# Fitting an antibody to a helical face of a RelE/ParE toxin

A helical surface that mixes small hydrocarbon side chains with charged ones poses a double problem. A binder has to cover the greasy patches closely, while giving nearby charges either a partner or access to water. The surface here belongs to a RelE/ParE family toxin from a type II toxin-antitoxin system of Pseudomonadota, and the binder is an antibody Fv.

Target sequence: MPELEWTELARADLLAIVDYISDDNPDAAQRLKDDIEAKTAKLSEYPKLYRPGRILGTRELVVWANYVIVYSEDPFVVRILRVLHAAQQWPPAAAVSSSNPASQ

Starting antibody: VH: EVQLLESGGGLVQPGGSLRLSCAASGFIFSLFYMSWVRQAPGKGLEWVSTIDTFDGNTYDAESVKGRFTISRDNSKNTLYLQMNSLRAEDTAVYYCAKEKVTVPNDQPNYWFDPWGQGTLVTVSS VL: QSALTQPRSVSGSPGQSVTISCTGTRSNIGDSDGVSWYQQHPGKAPKVIIYDVSKRASGVPDRFSGSKSGNTASLTISGLQAEDEADYYCSAWENYRWLFGGGTKVTVL

Here is the predicted structure of the unmutated complex.
Amino acid sequence: MPELEWTELARADLLAIVDYISDDNPDAAQRLKDDIEAKTAKLSEYPKLYRPGRILGTRELVVWANYVIVYSEDPFVVRILRVLHAAQQWPPAAAVSSSNPASQ
Amino acid sequence: EVQLLESGGGLVQPGGSLRLSCAASGFIFSLFYMSWVRQAPGKGLEWVSTIDTFDGNTYDAESVKGRFTISRDNSKNTLYLQMNSLRAEDTAVYYCAKEKVTVPNDQPNYWFDPWGQGTLVTVSS
Amino acid sequence: QSALTQPRSVSGSPGQSVTISCTGTRSNIGDSDGVSWYQQHPGKAPKVIIYDVSKRASGVPDRFSGSKSGNTASLTISGLQAEDEADYYCSAWENYRWLFGGGTKVTVL
């Protein structure tokens, strides 16, 4: 069963979102963090549960309709790469301008 | 309205131990990274240790690694620093600090806001 | 011994400008936008004044500004006032460690 790992960037993504929400609604911030952690924890058991993402080699999990968790998986590790609000740009502008652009 | 209040400082002999506490209020404690930063008398700021909000990961300054242990109890909104094998150079005011973060341009940026008032630790024979 | 280098002291007359440098490496300053600055009055806790190189913390007067060029970040205090007399520290995060400058004492003449 692969281990679950959070990149520094993904941890920072989550904390920034939670900090923003908690200014106006601390209970919602707590519930969002809990829900994201619970859903990502299940990826160790079901790493391919969610569909392939917009960047090759990734998968995407949607929470509360508006939050996208981008992750990768292999036999040894499930790695949480990003936590994004649906309004944020994804893939990054540099990736979209490549000779093989991601989705859209 | 965010408040951080350190306690547990005092006079201790070299080789001794001391446990510092930081009581947090005005925010949901479990959601944020927390740090200890110290300042020896007449000296500058020195980072001591940081604890995250994930698997209890901790990061320690090399000068305290193996001797100091940061921990948290989210049910009590309290951060701790267990200090063992104390030395004279550990004499300092110890500050508790809450971390803030933004992610501009896909790069995390961190800073400390706010800081507690500090608690003095004196290591002396 | 500080990982980030600051001058020991700077001084200016009321109404003048002073600038405090914070020099590091490419990895902790040059390629990073995570530089922050803290003000500390005698006997008080530090207080953040600048984060993300140039953004003022809430309630900080606009006479405080931050910038970066190469591997050097700078804090500028324009329109210097008596209450600006304090110690100032820069900081950055690098490789799971917090770095501080050695501190700069600002004296108002």

All structures and effects described here come from computation, not from experiment. Numbering runs sequentially along each chain. Antibody residues are marked heavy or light, and unmarked residues belong to the target. Each step mutates the parent sequence, meaning the best design so far.

1. The first step puts threonine in place of heavy Phe32 and asparagine in place of heavy Lys100. Both old residues meet Asp19, the ring by packing and the lysine through a salt bridge. Predicted affinity is far lower. The variant has no reliable modelled pose, but stripping Asp19 of both partners is a plausible cause.

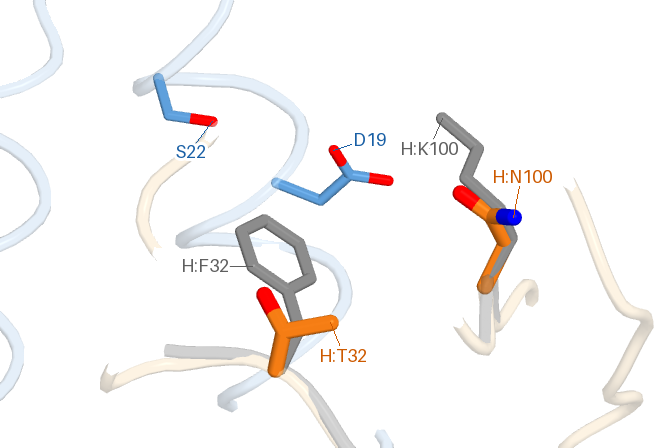
Threonine at heavy 32 and asparagine at heavy 100 are overlaid on the parent's pose near Asp19 and Ser22, with old side chains gray, new ones orange and target residues blue. Throughout, dashed lines are the polar contacts of just the one model drawn; only those that persist from model to model count as bonds in the text.

2. Alanine goes in place of heavy Leu31, a CDR-H1 residue resting against Val18 and Lys33. The variant is predicted to bind more weakly. Its placement is uncertain, though a methyl group is probably too short to fill the leucine's space.

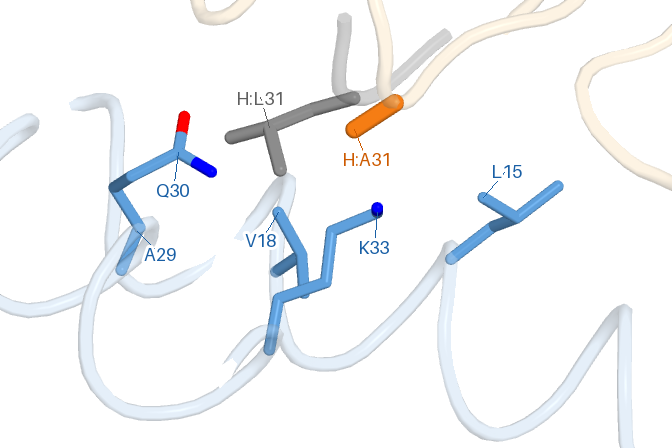
Alanine in place of heavy Leu31, near Val18, Ala29 and Lys33.

3. Histidines go in place of heavy Phe32, which lies against Asp19, and heavy Val103, which covers Ala12 from CDR-H3. The result is a large predicted loss. No dependable pose emerges. Polar rings may be poor substitutes for these nonpolar groups, but either mutation could be responsible.

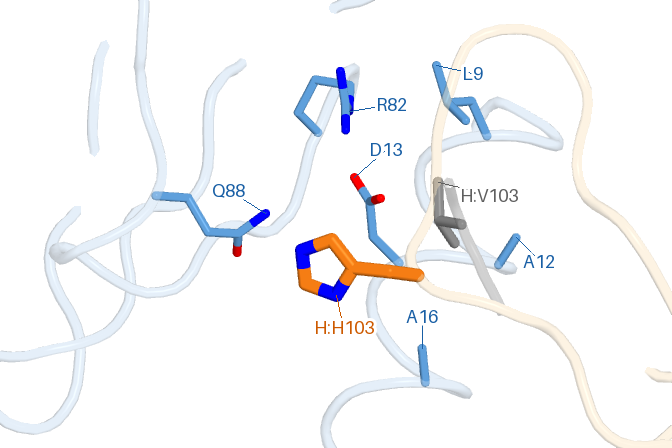
Histidine in place of heavy Val103, near Ala12, Asp13 and Ala16.

4. This step tries methionine in place of heavy Leu31, the neighbor of Val18 and Lys33. It is predicted to weaken binding greatly. With no trustworthy pose, the reason is a guess: both residues are hydrophobic, so leucine's branched shape may matter.

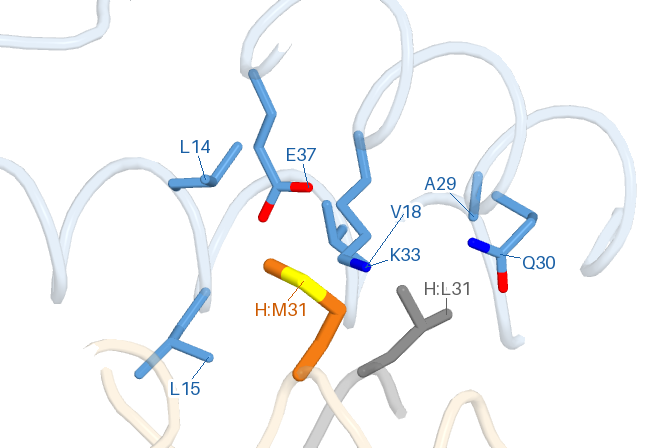
Methionine in place of heavy Leu31, near Val18, Gln30 and Lys33.

5. Methionine in place of heavy Leu31 now comes with asparagine in place of heavy Phe32 and threonine in place of heavy Asn57. The leucine touches Val18 and Lys33, the phenylalanine meets Asp19, and the old asparagine grazes Arg11. Predicted affinity is lower. The pose is again unsettled, leaving no explanation for why the loss is smaller than with methionine alone.

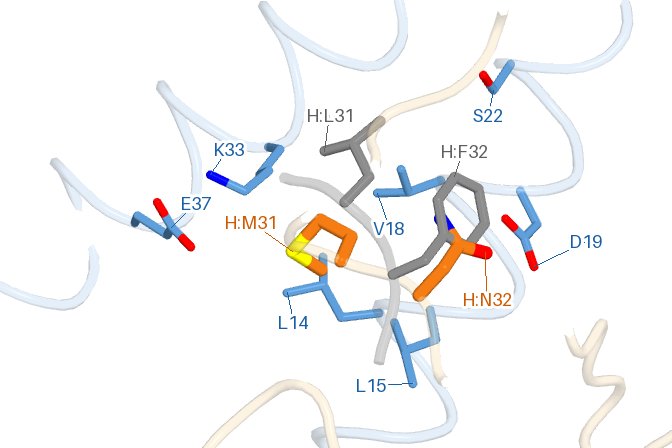
Methionine at heavy 31 and asparagine at heavy 32, near Val18, Asp19 and Lys33.

6. In CDR-L3, isoleucine goes in place of light Trp93, which hydrogen bonds to Glu8. Predicted affinity is essentially unchanged, and the parent stays. Isoleucine makes no lasting contact, and heavy Tyr110 also loses its bond to Glu8. These hydrogen bonds apparently add little, perhaps because water can replace them.

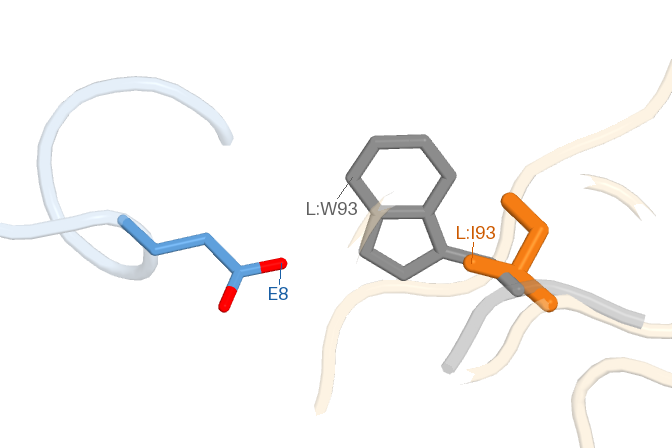
Isoleucine in place of light Trp93, shown with Glu8.

7. Asparagine goes in place of heavy Ile28, which leans on Pro26 and Gln30 from CDR-H1. This variant is predicted to bind more tightly and becomes the parent sequence. The amide hydrogen bonds to the backbone of Pro26, and heavy Thr53 gains packing and a hydrogen bond with Lys33. These gains may outweigh the contact that heavy Phe54 loses with Trp6 and Arg11.

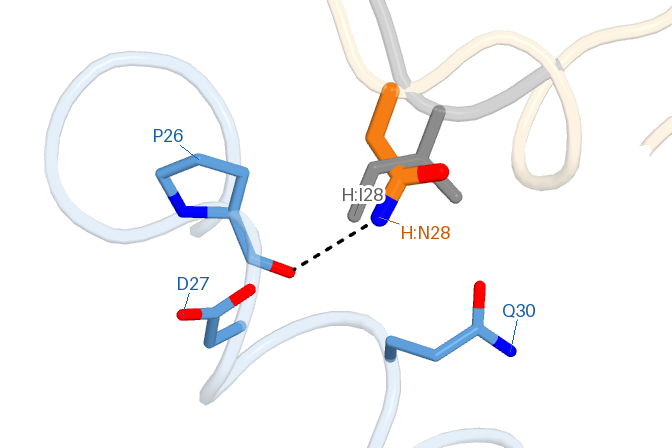
Asparagine in place of heavy Ile28, near Pro26, Asp27 and Gln30.

8. Alanine goes in place of heavy Thr53, and serine in place of heavy Thr102. The former threonine hydrogen bonds to Arg11 and Lys33 and lies against Leu15 and Lys33, while the latter only brushes Ala16. The pair is expected to hurt. Alanine holds Lys33 through its backbone alone, and serine finds no stable partner. Losing the side chain contacts of heavy Thr53 is the likelier cause, although heavy Phe54 gains some packing.

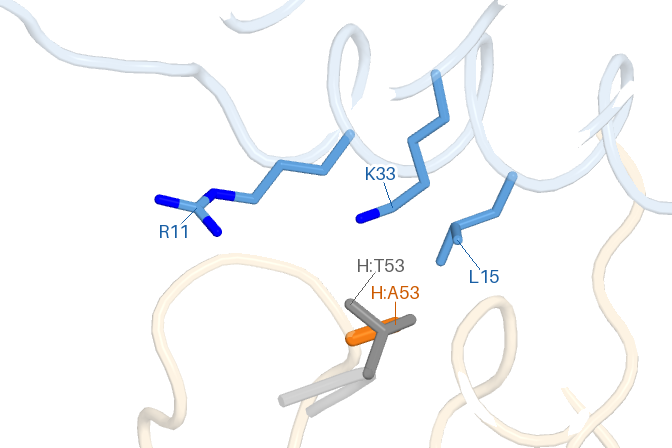
Alanine in place of heavy Thr53, near Arg11, Leu15 and Lys33.

9. Next come arginine in place of heavy Ser30, which hydrogen bonds to Gln30, and leucine in place of heavy Glu99, which has no consistent target contact. Predicted affinity is much higher, and both mutations join the parent sequence. Arginine lies along Gln30, leucine just reaches Asp19, and heavy Phe54 settles against Arg11 and Leu14. Removing a negative charge near Asp19 and adding a positive one may suit this acidic surface, but neither mutation is tested alone.

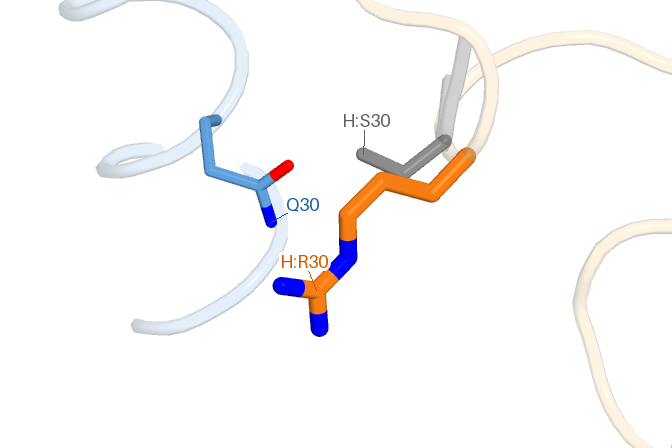
Arginine in place of heavy Ser30, beside Gln30.

10. Tyrosine goes in place of heavy Leu31, now nestled among Val18, Ala29, Gln30 and Lys33. A large predicted loss follows. Tyrosine keeps Gln30 and Lys33 and hydrogen bonds to Asp34, but gives up Val18 and Ala29. Taken with alanine and methionine, this suggests a hydrophobic hollow that fits leucine closely.

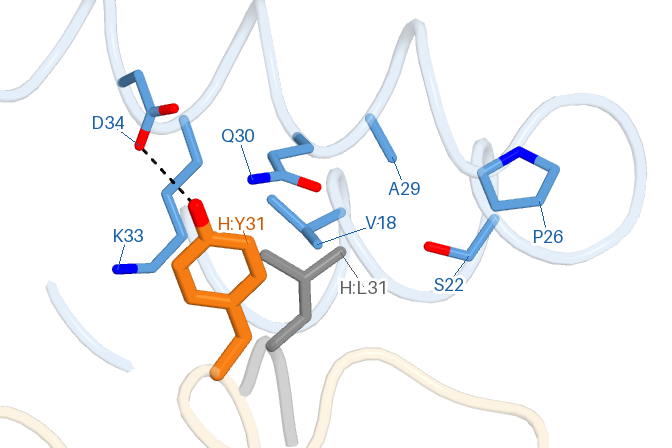
Tyrosine in place of heavy Leu31, shown with Val18, Ala29, Lys33 and Asp34.

11. In CDR-H2, aspartate goes in place of heavy Phe54, whose ring covers Arg11, Leu14 and Leu15. Binding is predicted to be far weaker. Aspartate forms a salt bridge with Lys33 but also sits near the negative charge of Glu37. The ion pair probably cannot repay that repulsion and the lost hydrophobic packing.

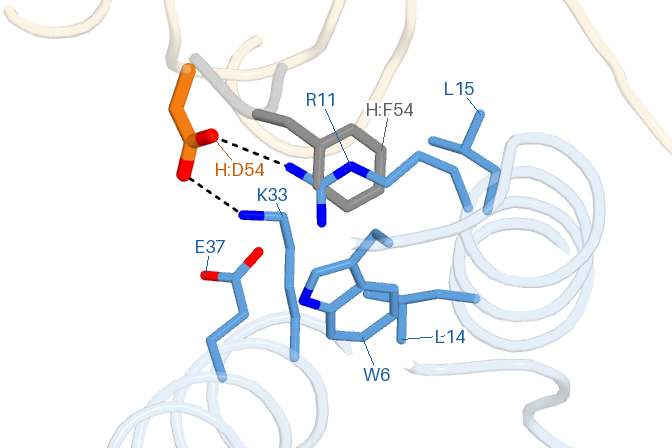
Aspartate in place of heavy Phe54, shown with Leu14, Leu15, Lys33 and Glu37.

12. CDR-H3 receives phenylalanine in place of heavy Pro108 and methionine in place of heavy Tyr110. The proline sits on Leu9 and Ala12, and the tyrosine skims Ala12 and Leu15. Predicted affinity falls sharply. Phenylalanine retains only Ala12, methionine makes no persistent contact, and heavy Asp106 loses its packing against Arg82. The bulky ring may displace the loop, though the methionine could share the blame.

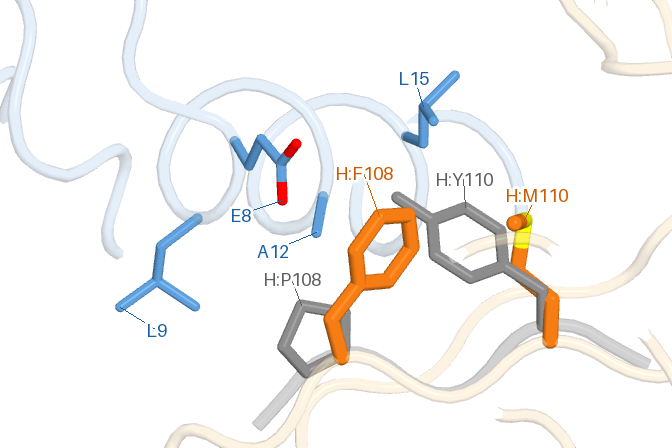
Phenylalanine at heavy 108 and methionine at heavy 110, near Leu9, Ala12 and Leu15.

13. This step puts isoleucine in place of heavy Asn28, alanine in place of heavy Pro108 and tryptophan in place of heavy Tyr110. In the parent, the asparagine bonds to Gln30, the proline covers Leu9 and Ala12, and the tyrosine lightly touches Ala12 and Leu15. Predicted binding holds about level, so the parent is kept. Isoleucine rests on Pro26 and Gln30, alanine hardly reaches the target, and tryptophan presses against Ala12 and Leu15. The larger ring may make up for the proline's lost packing.

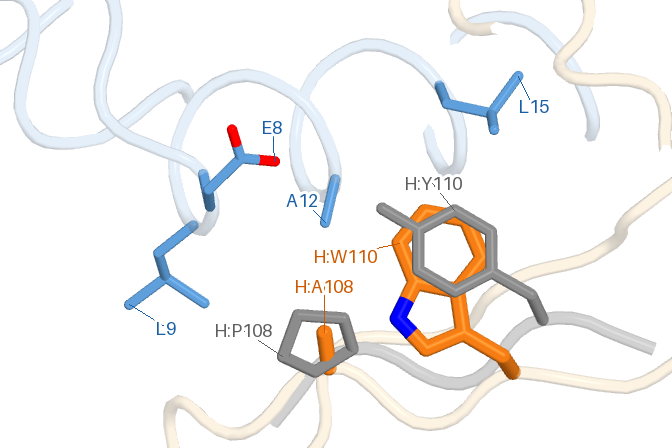
Alanine at heavy 108 and tryptophan at heavy 110, near Leu9, Ala12 and Leu15.

14. Serine goes in place of heavy Arg30, which lies along Gln30, and leucine in place of heavy Asp106, the salt bridge partner of Arg82. Together they are predicted to weaken binding. Serine only grazes Gln30, and leucine makes glancing contact with Leu9, Arg82 and Pro92. The cost could come from the missing ion pair, the missing arginine, or both.

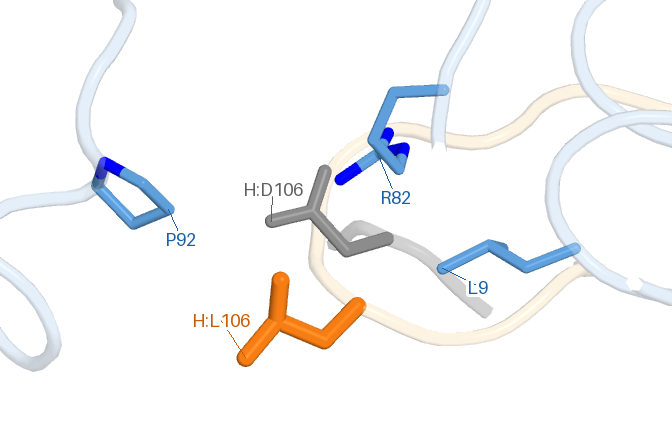
Leucine in place of heavy Asp106, near Leu9, Arg82 and Pro92.

15. The mutations here are phenylalanine in place of heavy Tyr33, isoleucine in place of heavy Val101 and asparagine in place of heavy Asp106. The tyrosine touches Leu15 and the aspartate pairs with Arg82, while the valine covers Ala12, Leu15 and Ala16 and bonds to Asp19 through its backbone. There is no clear predicted gain or loss, and none is carried forward. Phenylalanine keeps Leu15, isoleucine gives up only Ala12, and asparagine hydrogen bonds to Arg82. Similar side chains seem to do similar work, even though heavy Asp52 loses its salt bridge to Arg11.

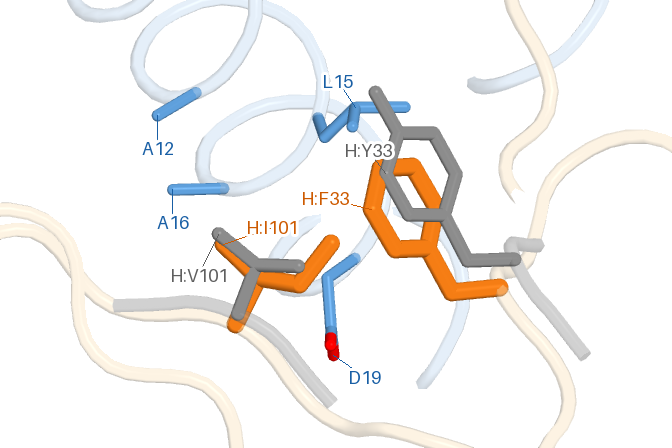
Isoleucine at heavy 101 and phenylalanine at heavy 33, near Leu15, Ala16 and Asp19.

16. Arginine goes in place of light Trp93, which now rests against Glu8. Predicted affinity stays about the same, and the parent stands. Arginine forms a salt bridge with Glu8, but heavy Lys100 loses one with Asp23 and heavy Val101 loses its backbone bond to Asp19. These changes may cancel, or, as the isoleucine variant suggests, this position may matter little.

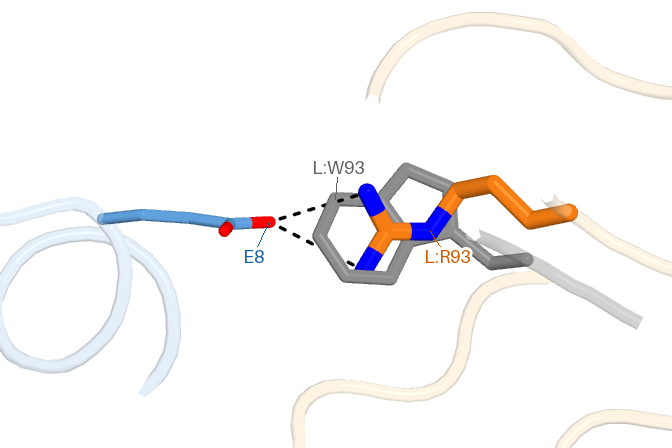
Arginine in place of light Trp93, beside Glu8.

17. Isoleucine goes in place of heavy Asn28, leucine in place of heavy Tyr33 and tyrosine in place of heavy Asp55. The old residues respectively bond to Gln30, cover Leu15 and brush Arg11. The combination is predicted to strengthen binding and becomes the parent sequence. Isoleucine lies against Pro26 and Gln30, leucine keeps Leu15, and tyrosine has no regular target partner. Heavy Phe54 trades Leu14 for Trp6, and the salt bridge from heavy Asp52 to Arg11 disappears. These contacts do not readily explain the gain.

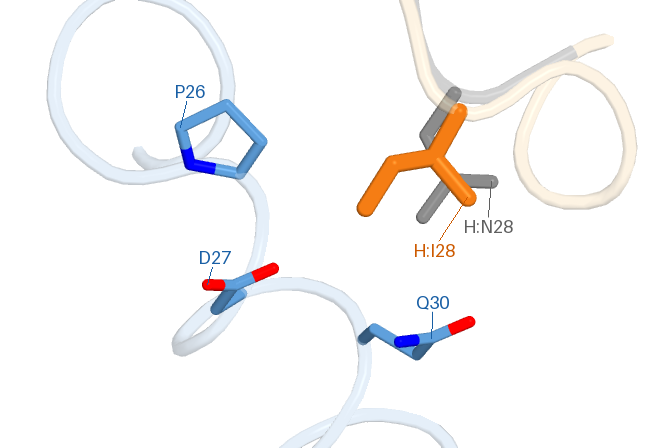
Isoleucine in place of heavy Asn28, near Pro26, Asp27 and Gln30.

The design from step 17 is the best overall, and it is predicted to bind far more tightly than the start. It differs by heavy Arg30, heavy Leu33, heavy Tyr55 and heavy Leu99, with heavy position 28 back at its original isoleucine.

Final antibody: VH: EVQLLESGGGLVQPGGSLRLSCAASGFIFRLFLMSWVRQAPGKGLEWVSTIDTFYGNTYDAESVKGRFTISRDNSKNTLYLQMNSLRAEDTAVYYCAKLKVTVPNDQPNYWFDPWGQGTLVTVSS VL: QSALTQPRSVSGSPGQSVTISCTGTRSNIGDSDGVSWYQQHPGKAPKVIIYDVSKRASGVPDRFSGSKSGNTASLTISGLQAEDEADYYCSAWENYRWLFGGGTKVTVL

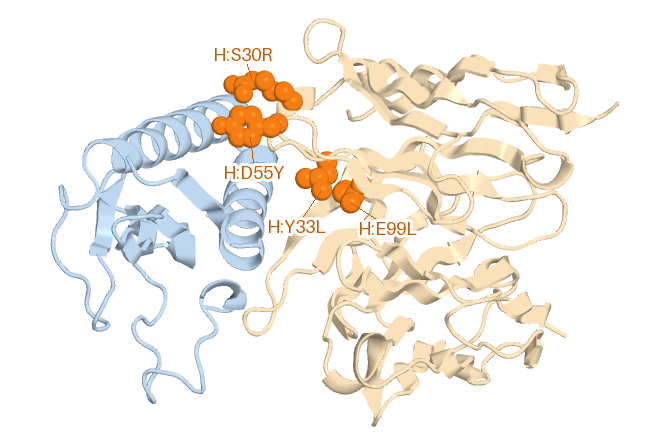
The whole final complex, with the target pale blue, the antibody pale orange and side chains that differ from the start as orange spheres.

For this target, the predictions favor closely fitted hydrophobic side chains, mostly from the heavy chain. The clearest cases are leucine at heavy 31, against Val18 and Ala29, and phenylalanine at heavy 54, against Trp6, Arg11 and Leu15. Compact nonpolar residues at heavy 33, 101, 103 and 108 cover the stretch from Leu9 to Ala16.

Around that core, the predictions favor complementary polar groups, although this evidence comes from combined mutations. Heavy Lys100 pairs with Asp19 and Asp23, with heavy Phe32 packed alongside. Heavy Arg30 reaches Gln30 and Asp34 in the final model, and is favored together with an uncharged leucine at heavy 99. Heavy 106 appears to suit aspartate or asparagine as a partner for Arg82. Heavy 28 and light 93 allow more variety.

The changes to avoid are those that trade fitted packing for a hydrogen bond or salt bridge, and probably those that strip Asp19 of its partners or add bulk at heavy 108.